# A nanobody against a ParB/Sulfiredoxin domain-containing protein

A leucine near the end of a helix sits in the middle of this site, ringed by side chains from all three of the nanobody's CDR loops. It belongs to the target, a ParB/Sulfiredoxin domain-containing protein from Erysipelotrichaceae, and the sequence used here may be a single domain.

Target sequence: MINKKVHISKIHFTYVESEALIDSIAKRGVAIAVQVNMHDDYYECVDGNKRLTACKILSLQDKKFEMVPVMIMNDYSKAGSAFWGNTQNKH

Starting nanobody: QVQLVESGGGVVQAGGSLRLSCAASGSSVKDYPFAWYRQAPGNVRRLVAAINLDDGDPNYEDSVRGRFTISRDNAENTVSLQMNSLKPEDTAIYYCNVISIDSRTKRFSRSWGQGTQVTVSS

The predicted pose of the binder on its target:
């Protein structure tokens, strides 16, 4: 798993609002990284639609919210799917 | 307190156009991000279009991109939504919205207008 910040325009997610979460993120930022799968051109949200929706709304006033902390669930090294698909991986 | 009044809603045939207007008082439209939301029957209110505070870049929901245009008029203190190529799916109450994050306390808040009905008949 890899943690980094990704611009929200690169993340495909479902719009789901939570007022409490918008308020919490405005005050404290995103405490728990959004879980994504990385594709060639974009990231796919696995878990975190409400956090992403909050970031989208808050970014209207403060562009720092456009950079979302993510956890990449499907990429160890940019060497890519070979590791995940290899049954002989003995690390 | 910021007060928002929407106007320009109505009944229009599919393929038609409407221009919504949001008049703001108590704040300048240049100092805050503004957005249009809509609420279709039986659904939650969702973001349709917004103007960012920092650079005024518009942002659109995918289903309206290329058909709707949000704009700001600082002289009239209004935010507008030009809606072209209207579809029955665009039928909803449209709300103007301003958001604020207090720079000191980080408190998030939003103010809403009363809404204006848009009905698109086939």
């Amino acid at each position: 798993m890899i943690n980094k910040k990704v611009h929200i325009s690169k993340i495909h997610f479902t719009y789901v609002e939570s007022e409490a979460l918008i308020d919490s993120i405005a005050k404290r930022g995103v405490a728990i990284a959004v879980q994504v799968n990385m594709h060639d051109d974009y990231y796919e949200c696995v878990d975190g639609n409400k956090r992403l929706t909050a970031c989208k709304i808050l970014s209207l006033q403060d562009k720092k919210f456009e950079m979302v902390p993510v956890m990449i669930m499907n990429d160890y090294s940019k060497a890519g799917s070979a590791f995940w698909g290899n049954t002989q991986n003995k690390h | 307190q910021v007060q928002l009044v929407e106007s320009g809603g109505g009944v229009v045939q599919a393929g038609g156009s409407l221009r919504l207007s949001c008049a703001a008082s108590g704040s300048s439209v240049k100092d805050y991000p503004f957005a249009w939301y809509r609420q279709a029957p039986g659904n939650v209110r969702r973001l349709v279009a917004a103007i960012n505070l920092d650079d005024g870049d518009p942002n659109y929901e995918d289903s309206v991109r290329g058909r709707f245009t949000i704009s700001r008029d600082n002289a009239e203190n209004t935010v507008s939504l030009q809606m072209n190529s209207l579809k029955p799916e665009d039928t909803a109450i449209y709300y103007c919205n301003v958001i604020s994050i207090d720079s000191r306390t980080k408190r998030f808040s939003r103010s809403w207008g009363q809404g204006t009905q848009v009905t698109v008949s086939s």

All structures and binding changes here are computed predictions, not experimental observations. Residues are numbered sequentially along each chain, with no antibody numbering scheme. Each round makes substitutions in the incumbent, the best design so far, and is compared with it.

At the start, the binder's P33, A50, N52 and I99 surround that leucine, the target's L60. CDR2 also reaches the target's K63, CDR3 extends to the helix running from E19 to K27, and the framework rests against the target's Y15.

## CDR2 and the target's L60 helix

Round 1 makes A50G in CDR2, and the design ranks higher. The alanine lay against the target's L60, which glycine only grazes. The binder's L47 gains a backbone hydrogen bond to the target's Y15. Binder N52 trades its packing against L60 for a hydrogen bond to the target's S59 backbone, and replaces binder D54 against K63. Removing the methyl group may let the two surfaces settle together more comfortably. A50G is carried forward.

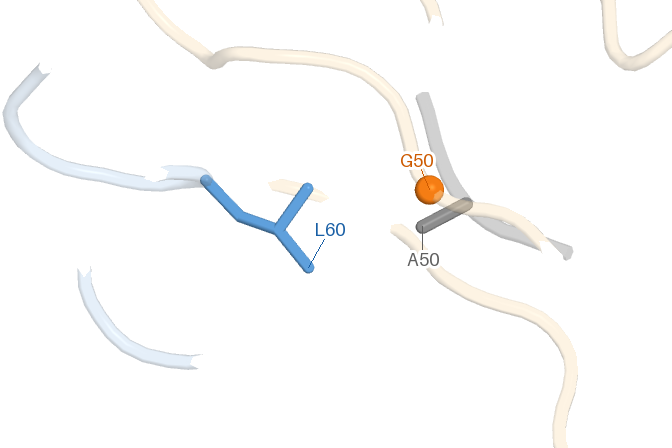
A50G beside the target's L60, with the old side chain in gray, the new one in orange and target residues in blue. These views use one predicted model apiece and draw its polar contacts as dashes; the text follows the consensus of the predictions, so the two can differ.

In round 2, N59W in CDR2 leaves the ranking about the same. The asparagine hydrogen-bonded to the target's K56, whereas tryptophan lies against that lysine. A polar contact seems to be exchanged for a nonpolar one of similar value, and the incumbent stays.

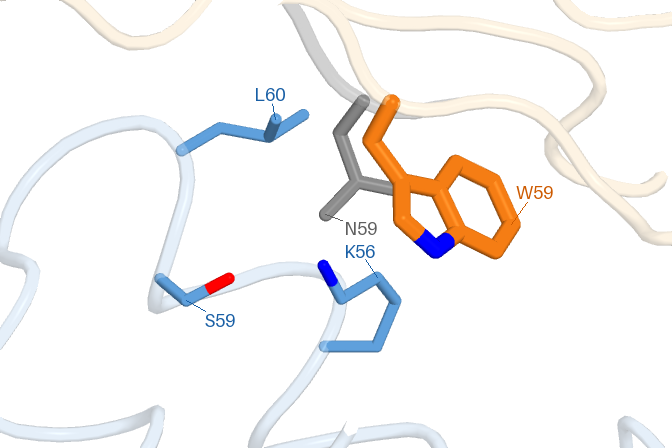
N59W with the target's K56, S59 and L60.

## CDR3 and the target's E19–K27 helix

Round 3, F108L/S109E, is predicted to be harmless but brings no gain. The phenylalanine spanned the target's E19, I22, D23, I57 and L58, with a backbone hydrogen bond to D23. Leucine keeps only I22, and binder I101 loses its hold on the target's L58 and Q61. Position 109 makes no lasting contact in either form. The lost contacts do not explain the level result, though a smaller hydrophobic residue may suffice at 108. Neither substitution is kept.

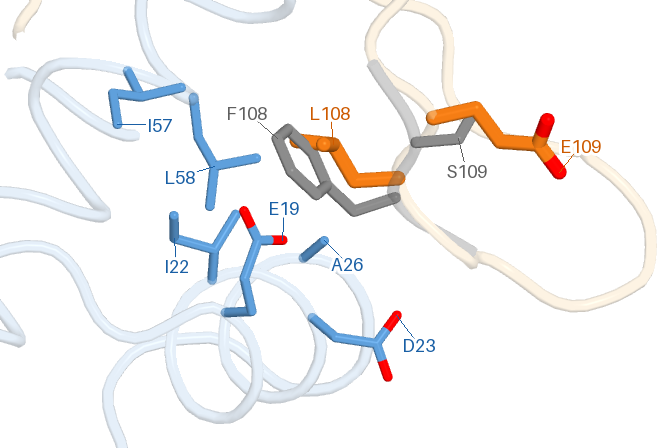
F108L/S109E with the target's E19, I22, D23, A26, I57 and L58.

With K106E/F108D in round 4, the design ranks far worse, and the model cannot place it reliably. Binder K106 had rested against the target's K27, and F108 had covered the hydrophobic patch of I22, I57 and L58. A carboxylate on that patch, near the acidic E19 and D23, is a plausible cause, but the substitutions are not tested separately.

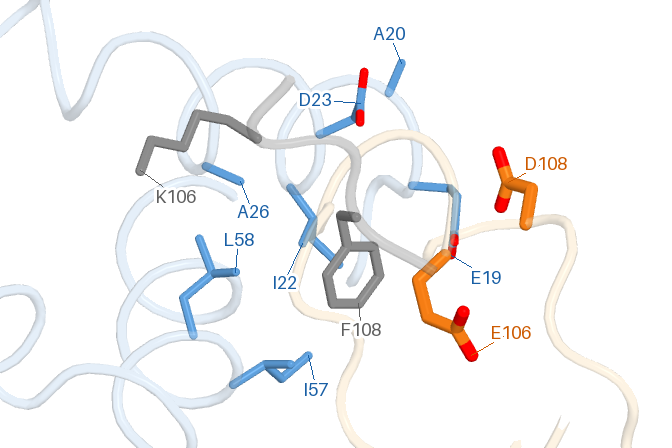
K106E/F108D laid onto the earlier design's pose, near the target's I22, D23, I57 and L58.

Round 5 tries R107Y, and predicted binding is much weaker. The arginine only brushed the target's D23 and K27, yet the tyrosine variant has no dependable binding position. Such light contact does not account for the loss. Arginine may support the loop's shape or offer useful charge near the acidic helix.

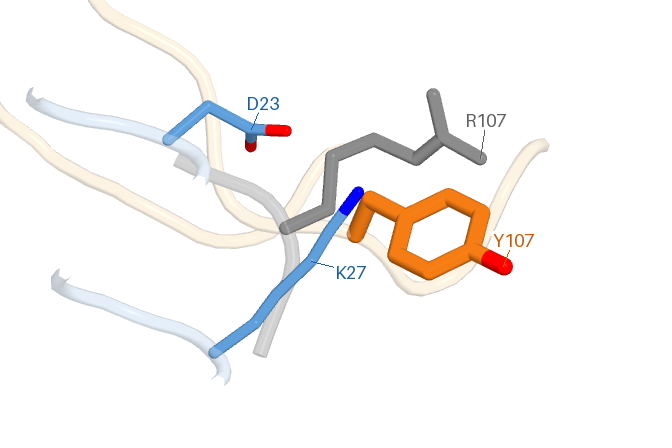
R107Y laid onto the earlier design's pose, with the target's D23 and K27.

## CDR2 and CDR3 around the target's Q61

N52D, in round 6, ranks far lower. The asparagine hydrogen-bonded to the backbone of the target's S59 and L60 and lay against K63. Aspartate touches L60 and forms a salt bridge with K63, but those hydrogen bonds go. Neighboring binder L53 also loses its backbone hydrogen bond to L60 and its contact with Q61. Backbone carbonyls at a helix end are poor partners for a carboxylate, which may outweigh the new salt bridge.

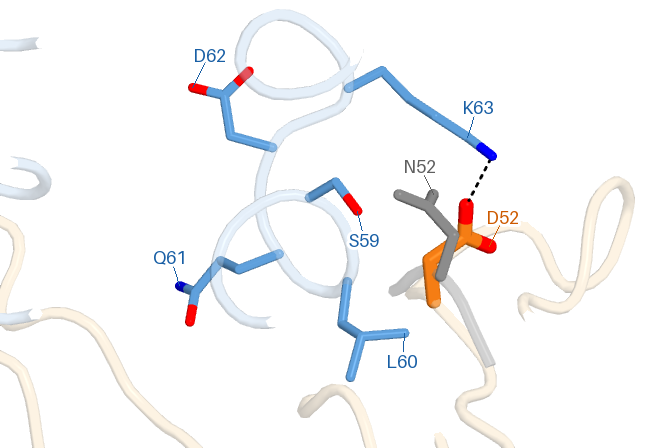
N52D with the target's stretch from S59 to K63.

Round 7 combines I101V/R110Y in CDR3, and predicted affinity decreases sharply. No trustworthy complex emerges. Binder I101 had contacted the target's A26, L58 and Q61, while R110 formed salt bridges with E17 and E19. Valine has less reach and tyrosine lacks the positive charge, so either could contribute.

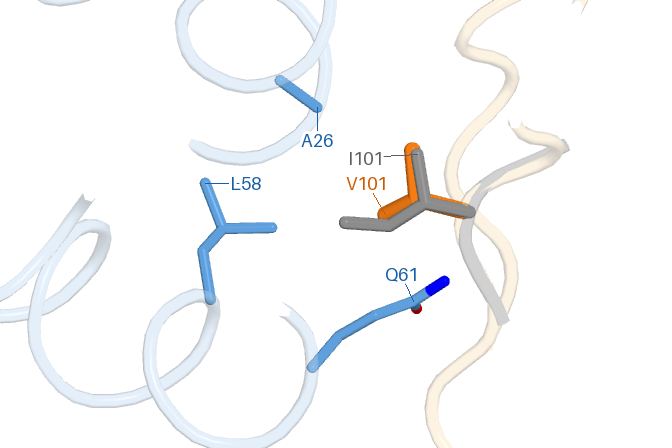
The I101V substitution with the target's A26, L58 and Q61.

In round 8, N52I/I99Q ranks far higher. Isoleucine at 52 gives up the asparagine's hydrogen bonds and sits against the target's L60 and K63. At 99, an isoleucine that only skimmed the target becomes a glutamine that hydrogen-bonds to the target's I57 backbone and contacts L60. The gain comes despite losing binder D57's salt bridge to K63, as well as L53's packing and I101's hydrogen bond with the target's Q61. Nonpolar cover at 52 and a polar anchor at 99 may both help, but neither is isolated. Both join A50G in the incumbent.

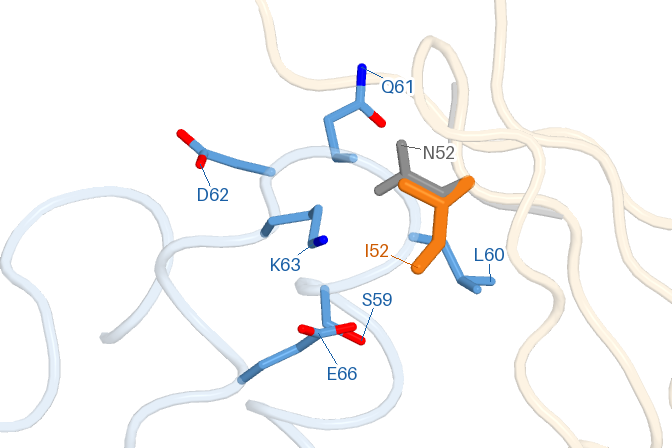
The N52I substitution with the target's S59 through K63 and E66.

## The CDR3 tip and its supports

Round 9 makes T105I/R107G, which ranks lower. Position 105 loses its faint contact with the target's K27, and glycine at 107 stays marginally near D23 and K27, as arginine was. Binder L53 and I101 actually regain contacts with the target's Q61, so the contacts offer little explanation. Losing the arginine would fit round 5, and glycine could loosen the loop, but T105I is also present.

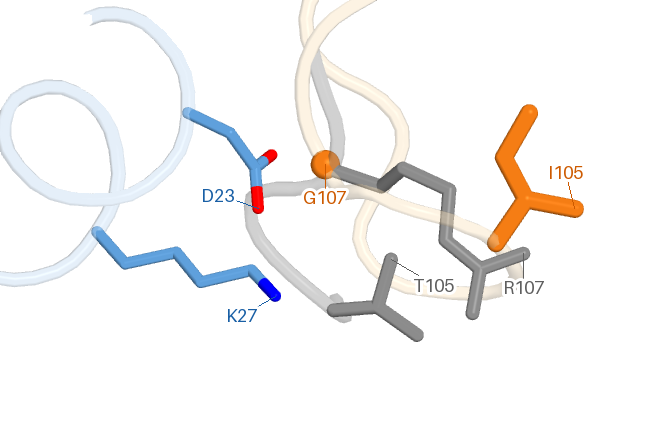
T105I/R107G near the target's D23 and K27.

I51L/F108N, in round 10, is predicted to be very harmful. Position 51 in CDR2 hardly meets the target's L60 with either side chain. Asparagine at 108 still contacts the target's I22 and L58 and adds a hydrogen bond to Q61, but loses I57 and the backbone bond to D23. Binder Q99 also slips off L60. As in round 4, a polar residue on the hydrophobic patch is suspect, although I51L could disturb the nanobody's own packing.

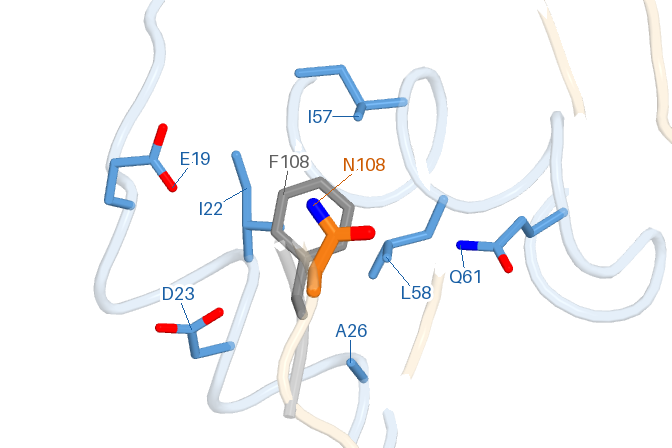
The F108N substitution among the target's I22, D23, I57, L58 and Q61.

For K106H in round 11, predicted binding is essentially unchanged. Histidine rests against the target's K27 just as lysine did, suggesting that this contact does not need a full positive charge. The incumbent keeps its lysine.

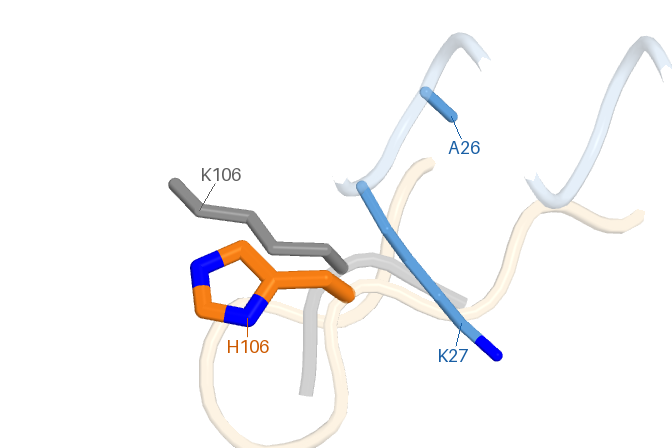
K106H with the target's A26 and K27.

## The CDR2 edge and CDR1

Round 12 tests D57E in CDR2, and the ranking holds level. In this incumbent, neither acid makes a persistent contact with the target, so the extra length probably goes into solvent. Binder I101 picks up the target's A26 without evident benefit, and the substitution is dropped.

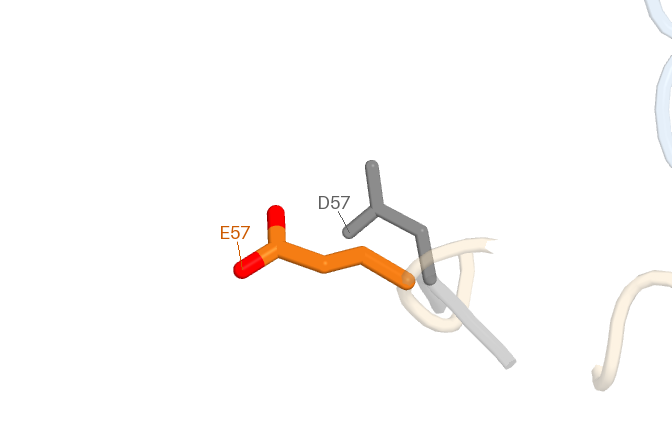
D57E, with no target residue close enough to be drawn.

Predicted affinity decreases with D55Q/S100L in round 13. Binder D55 formed a salt bridge with the target's K63, and neutral glutamine finds no stable partner. Position 100 in CDR3 only grazes the target's Q61 as serine or leucine, while I101 again gains A26. The missing charge pair is the simplest explanation, though S100L may share the cost.

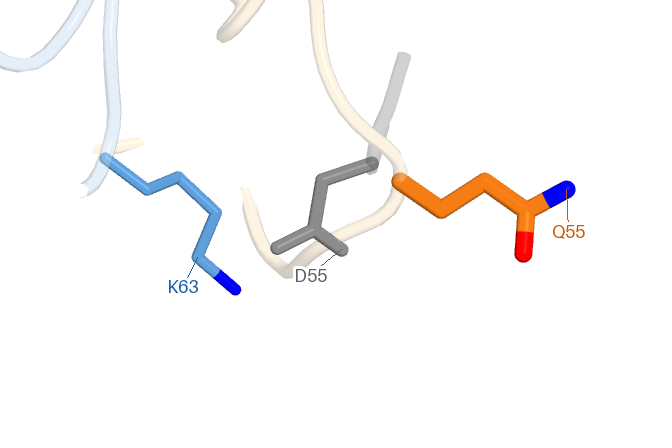
The D55Q substitution beside the target's K63.

Round 14, P33L/S100L, ranks much worse. Leucine at 33 in CDR1 contacts the target's L60 and Q61 as proline did, and position 100 remains peripheral. Binder N59 loses its hydrogen bond to the target's K56, while I101 gains contacts with A26 and Q61. These shifts hardly explain so large a drop. Proline's compact, rigid ring may matter, but S100L appears in both this round and the previous one and cannot be excluded.

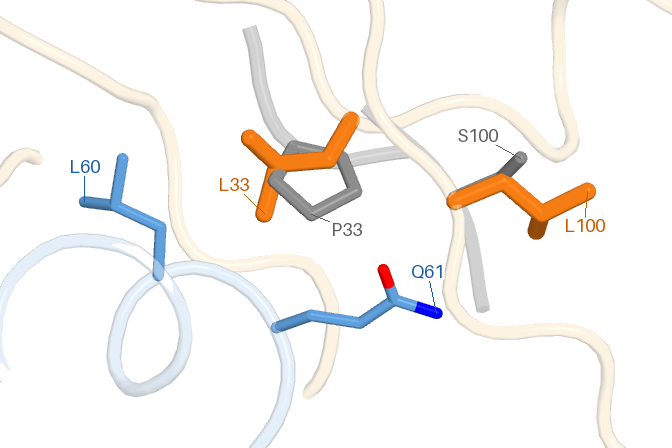
P33L/S100L with the target's L60 and Q61.

## Around the target's K56–Q61 helix and the interface rim

R104V in CDR3 is predicted to be harmless in round 15. Neither side chain engages the target consistently, which suggests an exposed position with little influence. It is not carried forward.

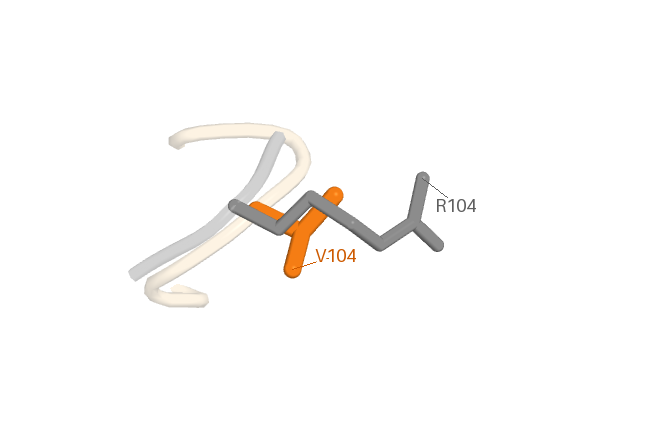
R104V, with no target residue near enough to be shown.

Round 16 returns to N59W, and predicted binding is stronger. Here the asparagine hydrogen-bonded to the target's K56 and S59 and lay against K56 and L60. Tryptophan contacts only K56, whose long aliphatic stem suits a flat ring. Binder D54 gains a hydrogen bond to the target's K63 backbone, though it also approaches the like-charged D62, and binder I52 and Q99 lose their packing against L60.

The same substitution made no difference in round 2. The incumbent has since acquired N52I/I99Q, so the benefit appears to depend on that background, perhaps through a small shift of CDR2. N59W is kept.

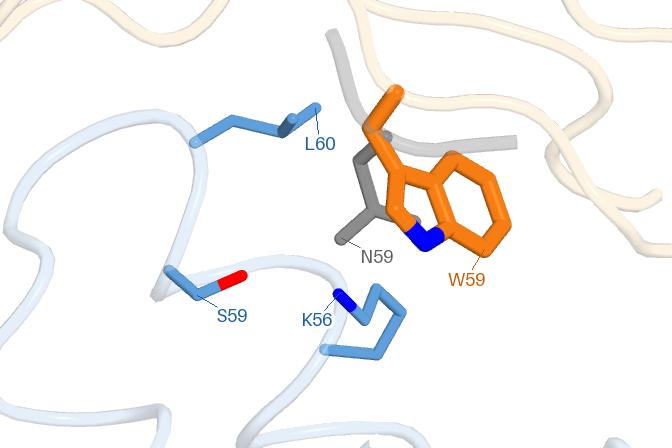
N59W in the later design, with the target's K56, S59 and L60.

With I101L in round 17, the design ranks about the same. Leucine keeps the target's Q61 but loses L58. Binder F108 loses its backbone hydrogen bond to D23, and binder K106 nears the target's like-charged K64. An aliphatic residue of the same size seems adequate despite these shifts, and the incumbent retains isoleucine.

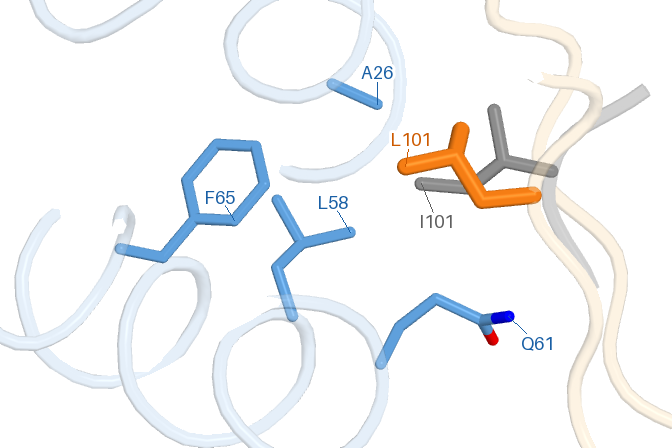
I101L with the target's A26, L58, Q61 and F65.

Round 18 introduces A35L in CDR1, and predicted affinity falls steeply. Alanine scarcely reached the target's L60, whereas leucine presses against it. Binder Y37 gains a hydrogen bond to the target's E17, and I52 moves from K63 to L60. Binder L47, however, loses both L60 and its backbone hydrogen bond to Y15. The added bulk probably crowds L60 and displaces the framework, the reverse of what A50G appeared to do.

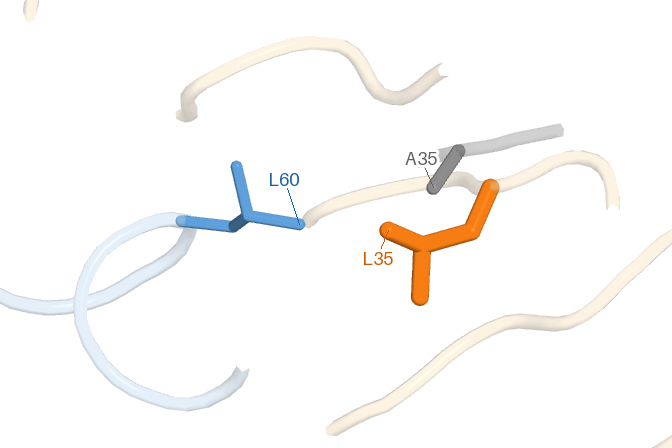
A35L beside the target's L60.

In round 19, T105I alone leaves predicted binding about where it was. Both side chains only skim the target's K27, and binder F108 adds some contact with D23. This points toward R107G as the cause of the loss in round 9, although the incumbent has changed since then. T105I is not kept.

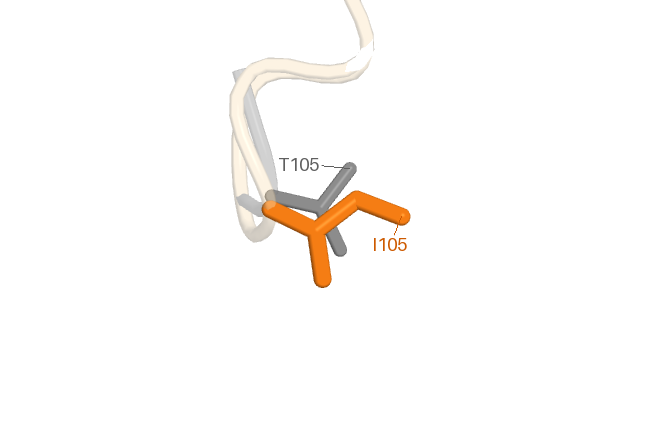
T105I, with no target residue close enough to appear.

## What the target wants from a binder

The best design carries A50G/N52I/N59W/I99Q. It ranks far better than the starting nanobody, and its interface is predicted with confidence.

Final nanobody: QVQLVESGGGVVQAGGSLRLSCAASGSSVKDYPFAWYRQAPGNVRRLVAGIILDDGDPWYEDSVRGRFTISRDNAENTVSLQMNSLKPEDTAIYYCNVQSIDSRTKRFSRSWGQGTQVTVSS

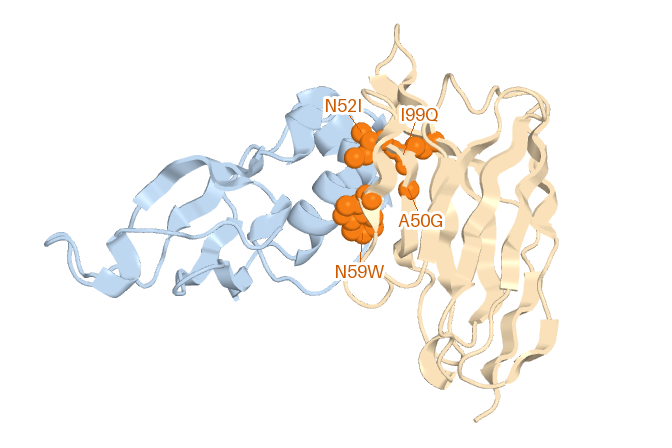
The final complex, with the target in pale blue, the binder in pale orange and the side chains that differ from the start as orange spheres.

The predictions favor leaving room for the target's L60, with small residues at binder positions 35 and 50 and proline retained at 33. Backbone hydrogen bonds frame this center, from binder L47 to the target's Y15 and from binder L53 to L60. Isoleucine at 52 and glutamine at 99 are favored as a pair, lying against the target's K63 and bonding to its I57 backbone, respectively. With that pair present, tryptophan at 59 suits the target's K56.

In CDR3, the predictions favor a hydrophobic residue at 108 over the target's I22, I57 and L58, and isoleucine or leucine at 101 beside Q61. Arginine is preferred at 107, although its role is unclear. The salt bridges from binder D55 to the target's K63 and from binder R110 to E17 and E19 look worth preserving, on evidence from paired substitutions only. Binder positions 57, 104, 105 and 106 tolerate the single changes tried.

The predictions argue against extra bulk at 35, aspartate at 52, tyrosine at 107 and, less certainly, polar residues at 108 or leucine at 100. They favor a comfortable fit around the target's L60 over added contacts that disturb it.